The surface that this nanobody covers on its target, a helix-turn-helix protein from Nocardia, is mostly helical. One helix and its flanking loops present aromatic, aliphatic and small polar residues, and a helical stretch later in the chain adds a polar edge with an arginine. All structures and outcomes here were computed rather than measured, with the effect of each change inferred from how a structure prediction model rated the interface.

Target sequence: MTDDEPTTPATAVHHDQRRDVLTPARLVDKHGEYGQYGFTLGTLAYWRHIGYGPASFTLGRRVFYRRTDVEKWITEQEERTRRGGTAAA

Starting nanobody: EVQLVESGGGLVQPGRSLTLSCAASGFTVSSYIMGWYRQAPGKQRELVAAIVNDNTVYADSVKGRFTISRDNAKNSIYLQMNSLRPEDTALYYCAAYKLGDDPRIYWGQGTQVTVSS

Predicted starting complex, target first:
């Protein structure tokens, strides 16, 4: 009803869903938005297997990540591993 | 070259405790994702616990009873198993997952834990 039927006939804002949802391939793309983090498909798969890493979901056999979950996870890792920045508080 | 040697398994009564040890050589345990898996007869091997950096993860069936730990100075990991139940009976494996472009998982030979009256 929502994305599937905006008030404008037949035209829909399709890019928002694609920007909000990432595949493992998009995360590991060295030239992509997350290339500096060095993710690999094997690591992402193993993290999912053990219940670690960014939250993910499946549609059929395909794995997806919400961008917000990936960003949240990265921020949490930055905070958890911070060194040399501040005195313990 | 990579080796994992488990020890500490045995036969124990329900409600008792055991500590499993896994000594690693050929790599530094802090550089890998270390974990414990188990396989009961007729079942698939399943994750029990893992350490990723400073985080620990546990299978739901062992949360609150089992604790994984790492000692970097001894290049070892441990599994403290409390309140053991018959369904914890299995062959327990230490596992090391290599991160990066050439991911691999290395397995020990396993140590048997049997929980029985």

Residues are numbered sequentially along each chain, not by an antibody scheme. In the starting model, binder I33 (CDR1), Y97 and I105 (CDR3) gathered around target Y46, and framework Y37 hydrogen-bonded to target Y46 and H49. Binder L47 (framework) and V57 (CDR2) lay against target I50, while binder V52 and N55 (CDR2) met target Y52.

The first design, P103→N/I105→L in CDR3, was predicted to bind better and became the running best. Leucine rested on target Y46 as isoleucine had, position 103 still only grazed target G42, and binder L99 lost its contact with target T43. Leucine may have fitted the ring better, but the contacts did not show which change helped.

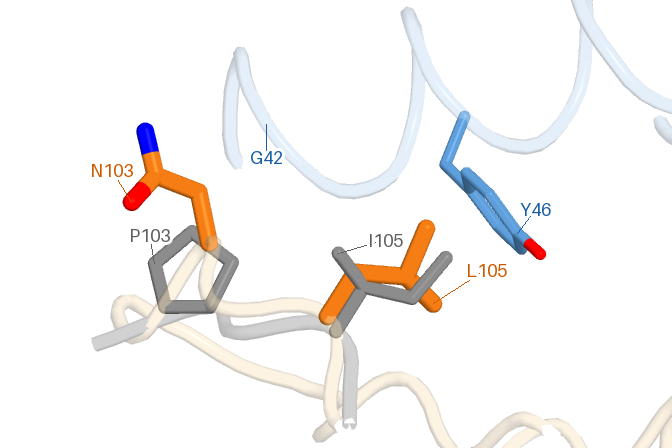
The changes P103→N/I105→L beside target G42 and Y46, with old side chains in gray, new ones in orange and target residues in blue. Throughout, dashed lines are the polar contacts of just the one model drawn; the text counts only contacts that most of the models share.

V52→Y/V57→I in CDR2 was predicted to impair binding severely. Binder V52 had sat against target Y52, with V57 at the fringe of target I50, G51 and Y52. The variant could not be placed reliably, perhaps because the added bulk crowded this loop.

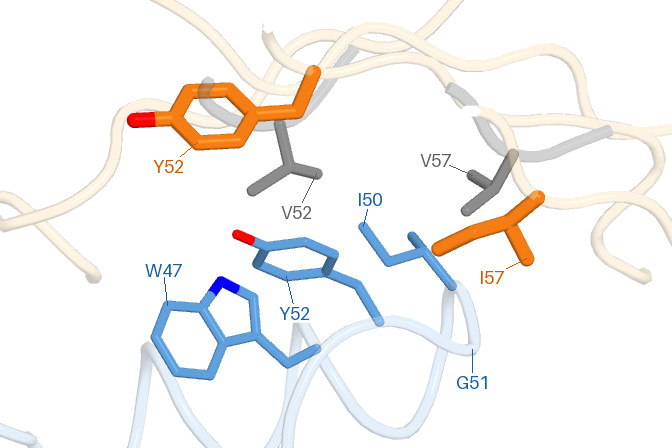
V52→Y/V57→I with target W47, I50, G51 and Y52.

Y97→H in CDR3 gave a far poorer predicted binder. The tyrosine had covered target G42 and Y46 and hydrogen-bonded to the G42 backbone. No dependable binding mode emerged with histidine, whose smaller, more polar ring probably covered this patch less well.

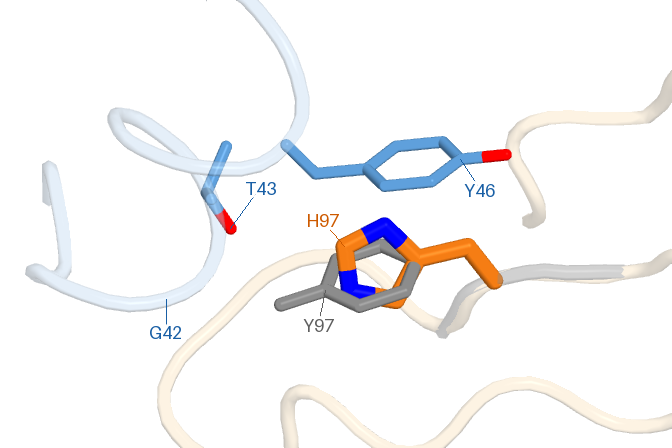
Y97→H laid onto the earlier design's pose, with target G42, T43 and Y46.

The predicted effect of V57→S in CDR2 was negative. Where valine had made only glancing contacts, serine hydrogen-bonded to the backbone of target I50, and binder A50 settled against that same residue. These gains did not explain the result, though the cost of stripping water from a hydroxyl may have contributed.

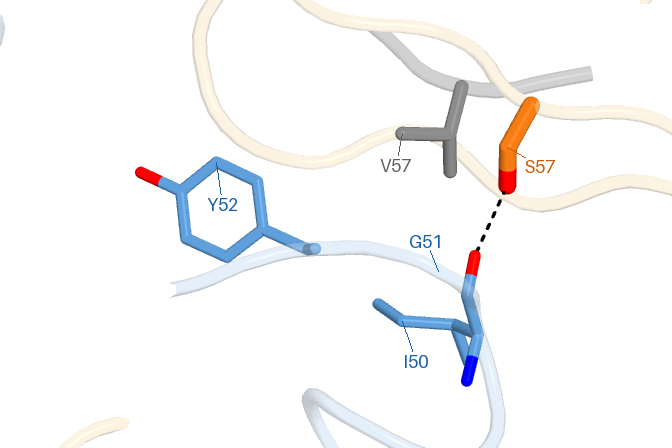
V57→S beside target I50, G51 and Y52.

V52→I/N55→G in CDR2 was predicted to destabilize the complex greatly. Both original residues had leaned on target Y52, and N55 had also hydrogen-bonded to target R80. The variant's position was uncertain. Glycine removed a contacting side chain and isoleucine added bulk, so either could have been responsible.

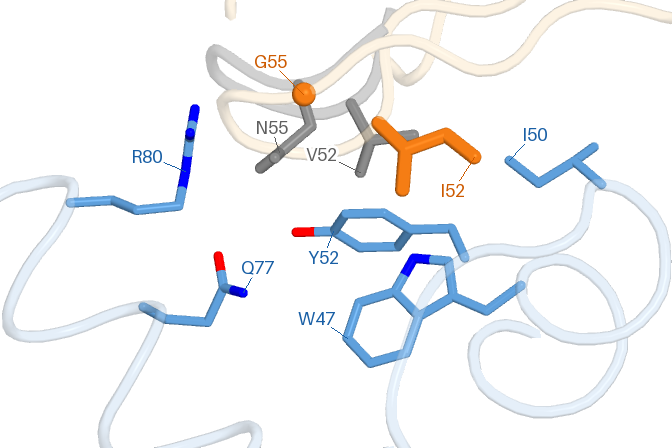
V52→I/N55→G laid onto the earlier design's pose, with target W47, I50, Y52, Q77 and R80.

With Y97→W/G100→Y in CDR3, the nanobody was predicted to bind worse, and its placement was unreliable. Binder Y97 had hydrogen-bonded to the backbone of target G42, and the backbone of binder G100 to target T40 and T43. Two larger residues may have disturbed this close approach.

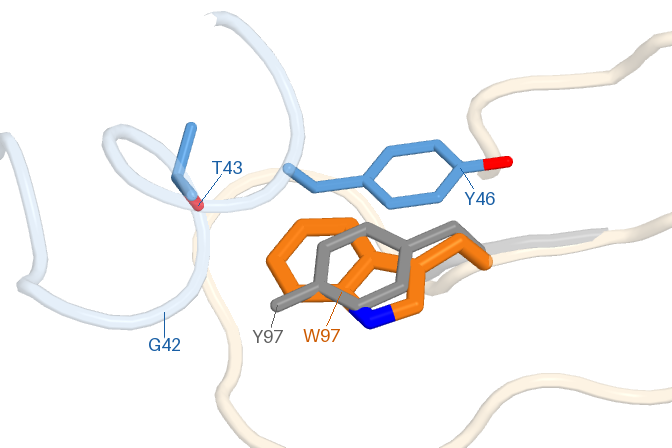
Y97→W with target G42, T43 and Y46.

D54→V/N103→P, in CDR2 and CDR3, was predicted to improve binding and was carried forward. Valine brushed target R80 and T81, where aspartate had brushed only R80, and the restored proline stayed at the edge of target G42. Elsewhere, binder N55 gained a hydrogen bond to target Q77 and binder L99 returned to target T43, suggesting an indirect effect through loop shape.

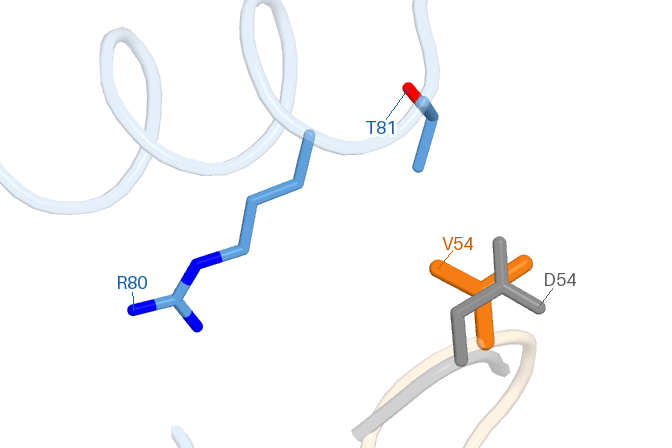
D54→V beside target R80 and T81.

A50→L/Y97→F, in CDR2 and CDR3, had a strongly negative predicted effect. Binder A50 had been just within reach of target I50, and binder Y97 had engaged target G42 and Y46. Leucine added bulk and phenylalanine removed a hydroxyl, but no trustworthy complex emerged, and their effects could not be separated.

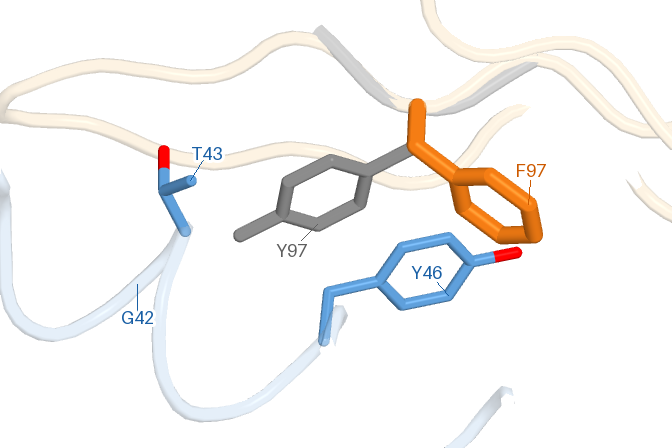
Y97→F laid onto the earlier design's pose, with target G42, T43 and Y46.

N53→D/L99→N left predicted binding about the same, so the running best stood. In CDR2, either residue at 53 only skimmed target T81. In CDR3, asparagine lay against target T43 as leucine had, suggesting that this contact did not require a hydrophobic side chain.

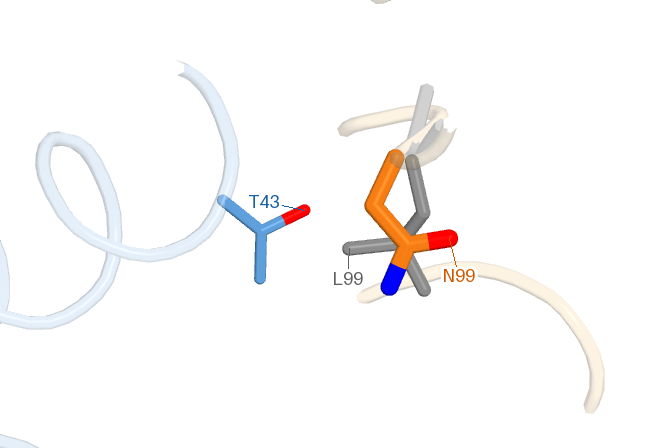
L99→N beside target T43.

N55→D/Y97→F was predicted to stabilize the complex and became the running best. In CDR2, aspartate kept the packing and hydrogen bond with target Y52, and traded the bond to target Q77 for a salt bridge with target R80. In CDR3, phenylalanine gave up the backbone hydrogen bond but lay across target G42, T43 and Y46, while binder P103 closed onto G42. Charge pairing and ring packing could both have helped. The tolerance of F97 here also pointed to A50→L as the likelier problem in the earlier pair.

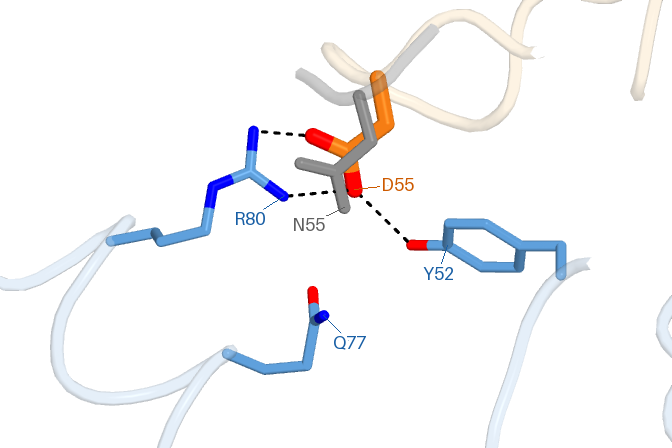
N55→D with target Y52, Q77 and R80.

The design with V52→W/F97→W was predicted to bind far worse. Binder V52 had contacted target Y52, and binder F97 the patch around target Y46. With tryptophan in both CDR2 and CDR3, the nanobody found no convincing position, plausibly for lack of room at one site or both.

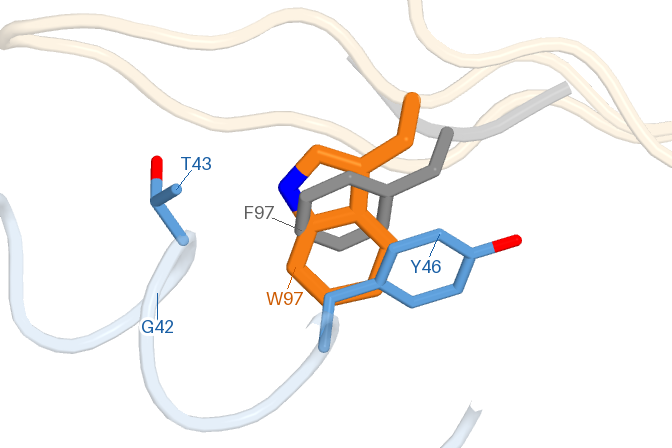
F97→W with target G42, T43 and Y46.

For L99→E in CDR3, the predicted effect was positive, and the change was kept. Glutamate preserved leucine's packing against target T43 and added a hydrogen bond to it. A carbon stem ending in a hydrogen-bond acceptor probably suited threonine, which offers both a methyl and a hydroxyl.

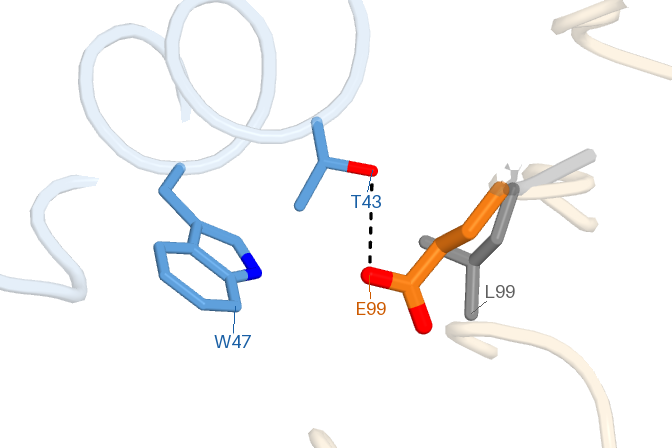
L99→E with target T43 and W47.

V52→W/F97→Y made a much poorer predicted binder. Tryptophan still met target Y52, and tyrosine stayed on target Y46 and regained the bond to the target G42 backbone, but binder E99 lost its hydrogen bond to target T43. Since earlier running bests had carried Y97, bulk at 52 was a reasonable suspect, though it was not tested alone.

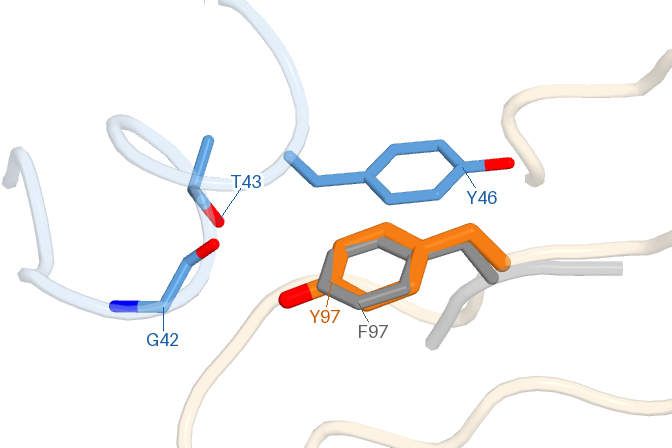
F97→Y with target G42, T43 and Y46.

A50→F/F97→L was predicted to impair binding sharply. Binder A50 had lightly touched target I50, and binder F97 had covered target G42 and Y46. The modelled arrangement was too uncertain to interpret, but crowding in CDR2 and loss of the flat ring in CDR3 were both plausible causes.

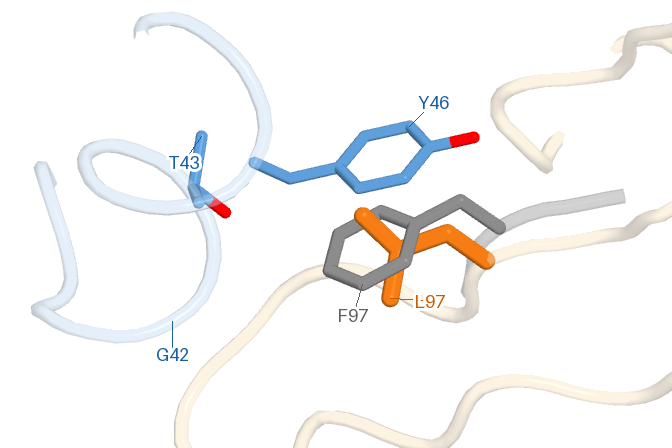
F97→L with target G42, T43 and Y46.

D55→Y/G100→H was predicted to destabilize the complex markedly, and no reliable placement was found. In CDR2, tyrosine removed the charge that had paired with target R80. In CDR3, histidine put a side chain where glycine had passed near target T40 and T43. Either might have accounted for the loss.

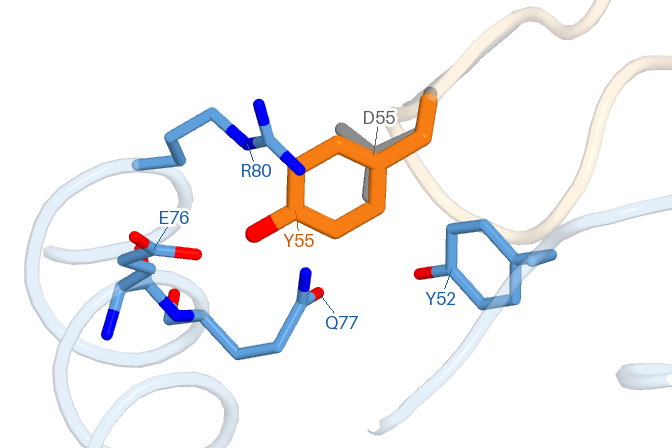
D55→Y laid onto the earlier design's pose, with target Y52, E76, Q77 and R80.

With D55→A/E99→I, the design was predicted to bind much worse. Alanine touched target R80 but lacked the salt bridge and the contacts with target Y52, while isoleucine scarcely reached target T43 and could not hydrogen-bond to it. Losing polar contacts in both CDR2 and CDR3 was the likely cause.

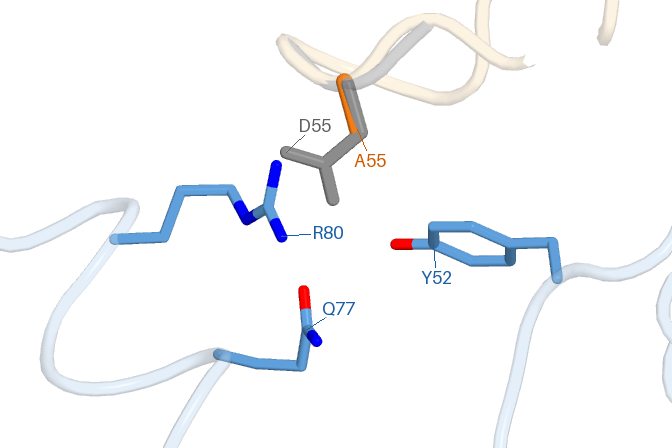
D55→A with target Y52, Q77 and R80.

The predicted effect of F97→H in CDR3 was large and negative. Histidine remained on target Y46 but no longer covered target G42, and binder E99 lost its packing against target T43. Together with Y97→H, this suggested that the site needed a larger, less polar ring than histidine's.

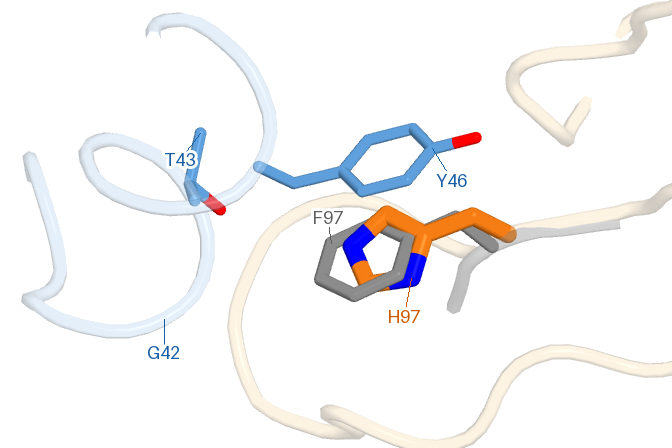
F97→H with target G42, T43 and Y46.

The best design overall was the one that added L99→E. It differed from the start by D54→V/N55→D/Y97→F/L99→E/I105→L, was predicted to bind far better, and had a confidently modelled interface.

Final sequence: EVQLVESGGGLVQPGRSLTLSCAASGFTVSSYIMGWYRQAPGKQRELVAAIVNVDTVYADSVKGRFTISRDNAKNSIYLQMNSLRPEDTALYYCAAFKEGDDPRLYWGQGTQVTVSS

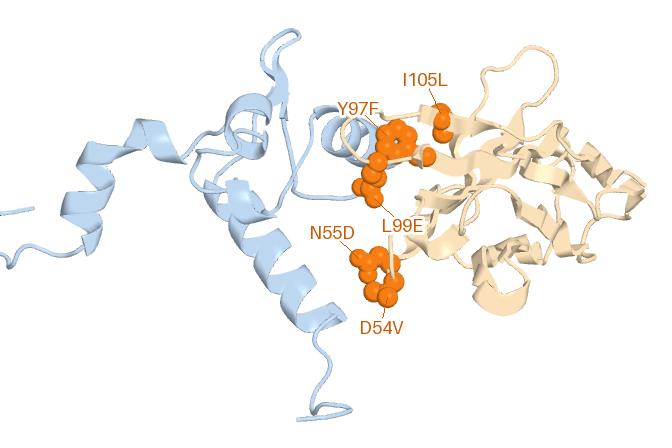
The whole final complex, with the target in pale blue, the binder in pale orange and side chains that differ from the start as orange spheres.

Against this target, the predictions favored a largely nonpolar center with polar contacts on either side. Binder I33, F97 and L105 surrounded target Y46, binder Y37 hydrogen-bonded to target Y46 and H49, and binder L47 covered target I50, although positions 33, 37 and 47 were never varied. Binder position 97 did best with phenylalanine or tyrosine, and compact valines at binder 52 and 57 suited target Y52. At the edges, the favored residues were binder D55, pairing with target R80, and binder E99, hydrogen-bonding to target T43.

The predictions argued most directly against histidine at binder 97 and serine at 57. On the less certain evidence of paired changes, they also disfavored larger residues at binder 50, 52 and 100, tryptophan or leucine at 97, isoleucine at 99, and glycine, alanine or tyrosine at 55.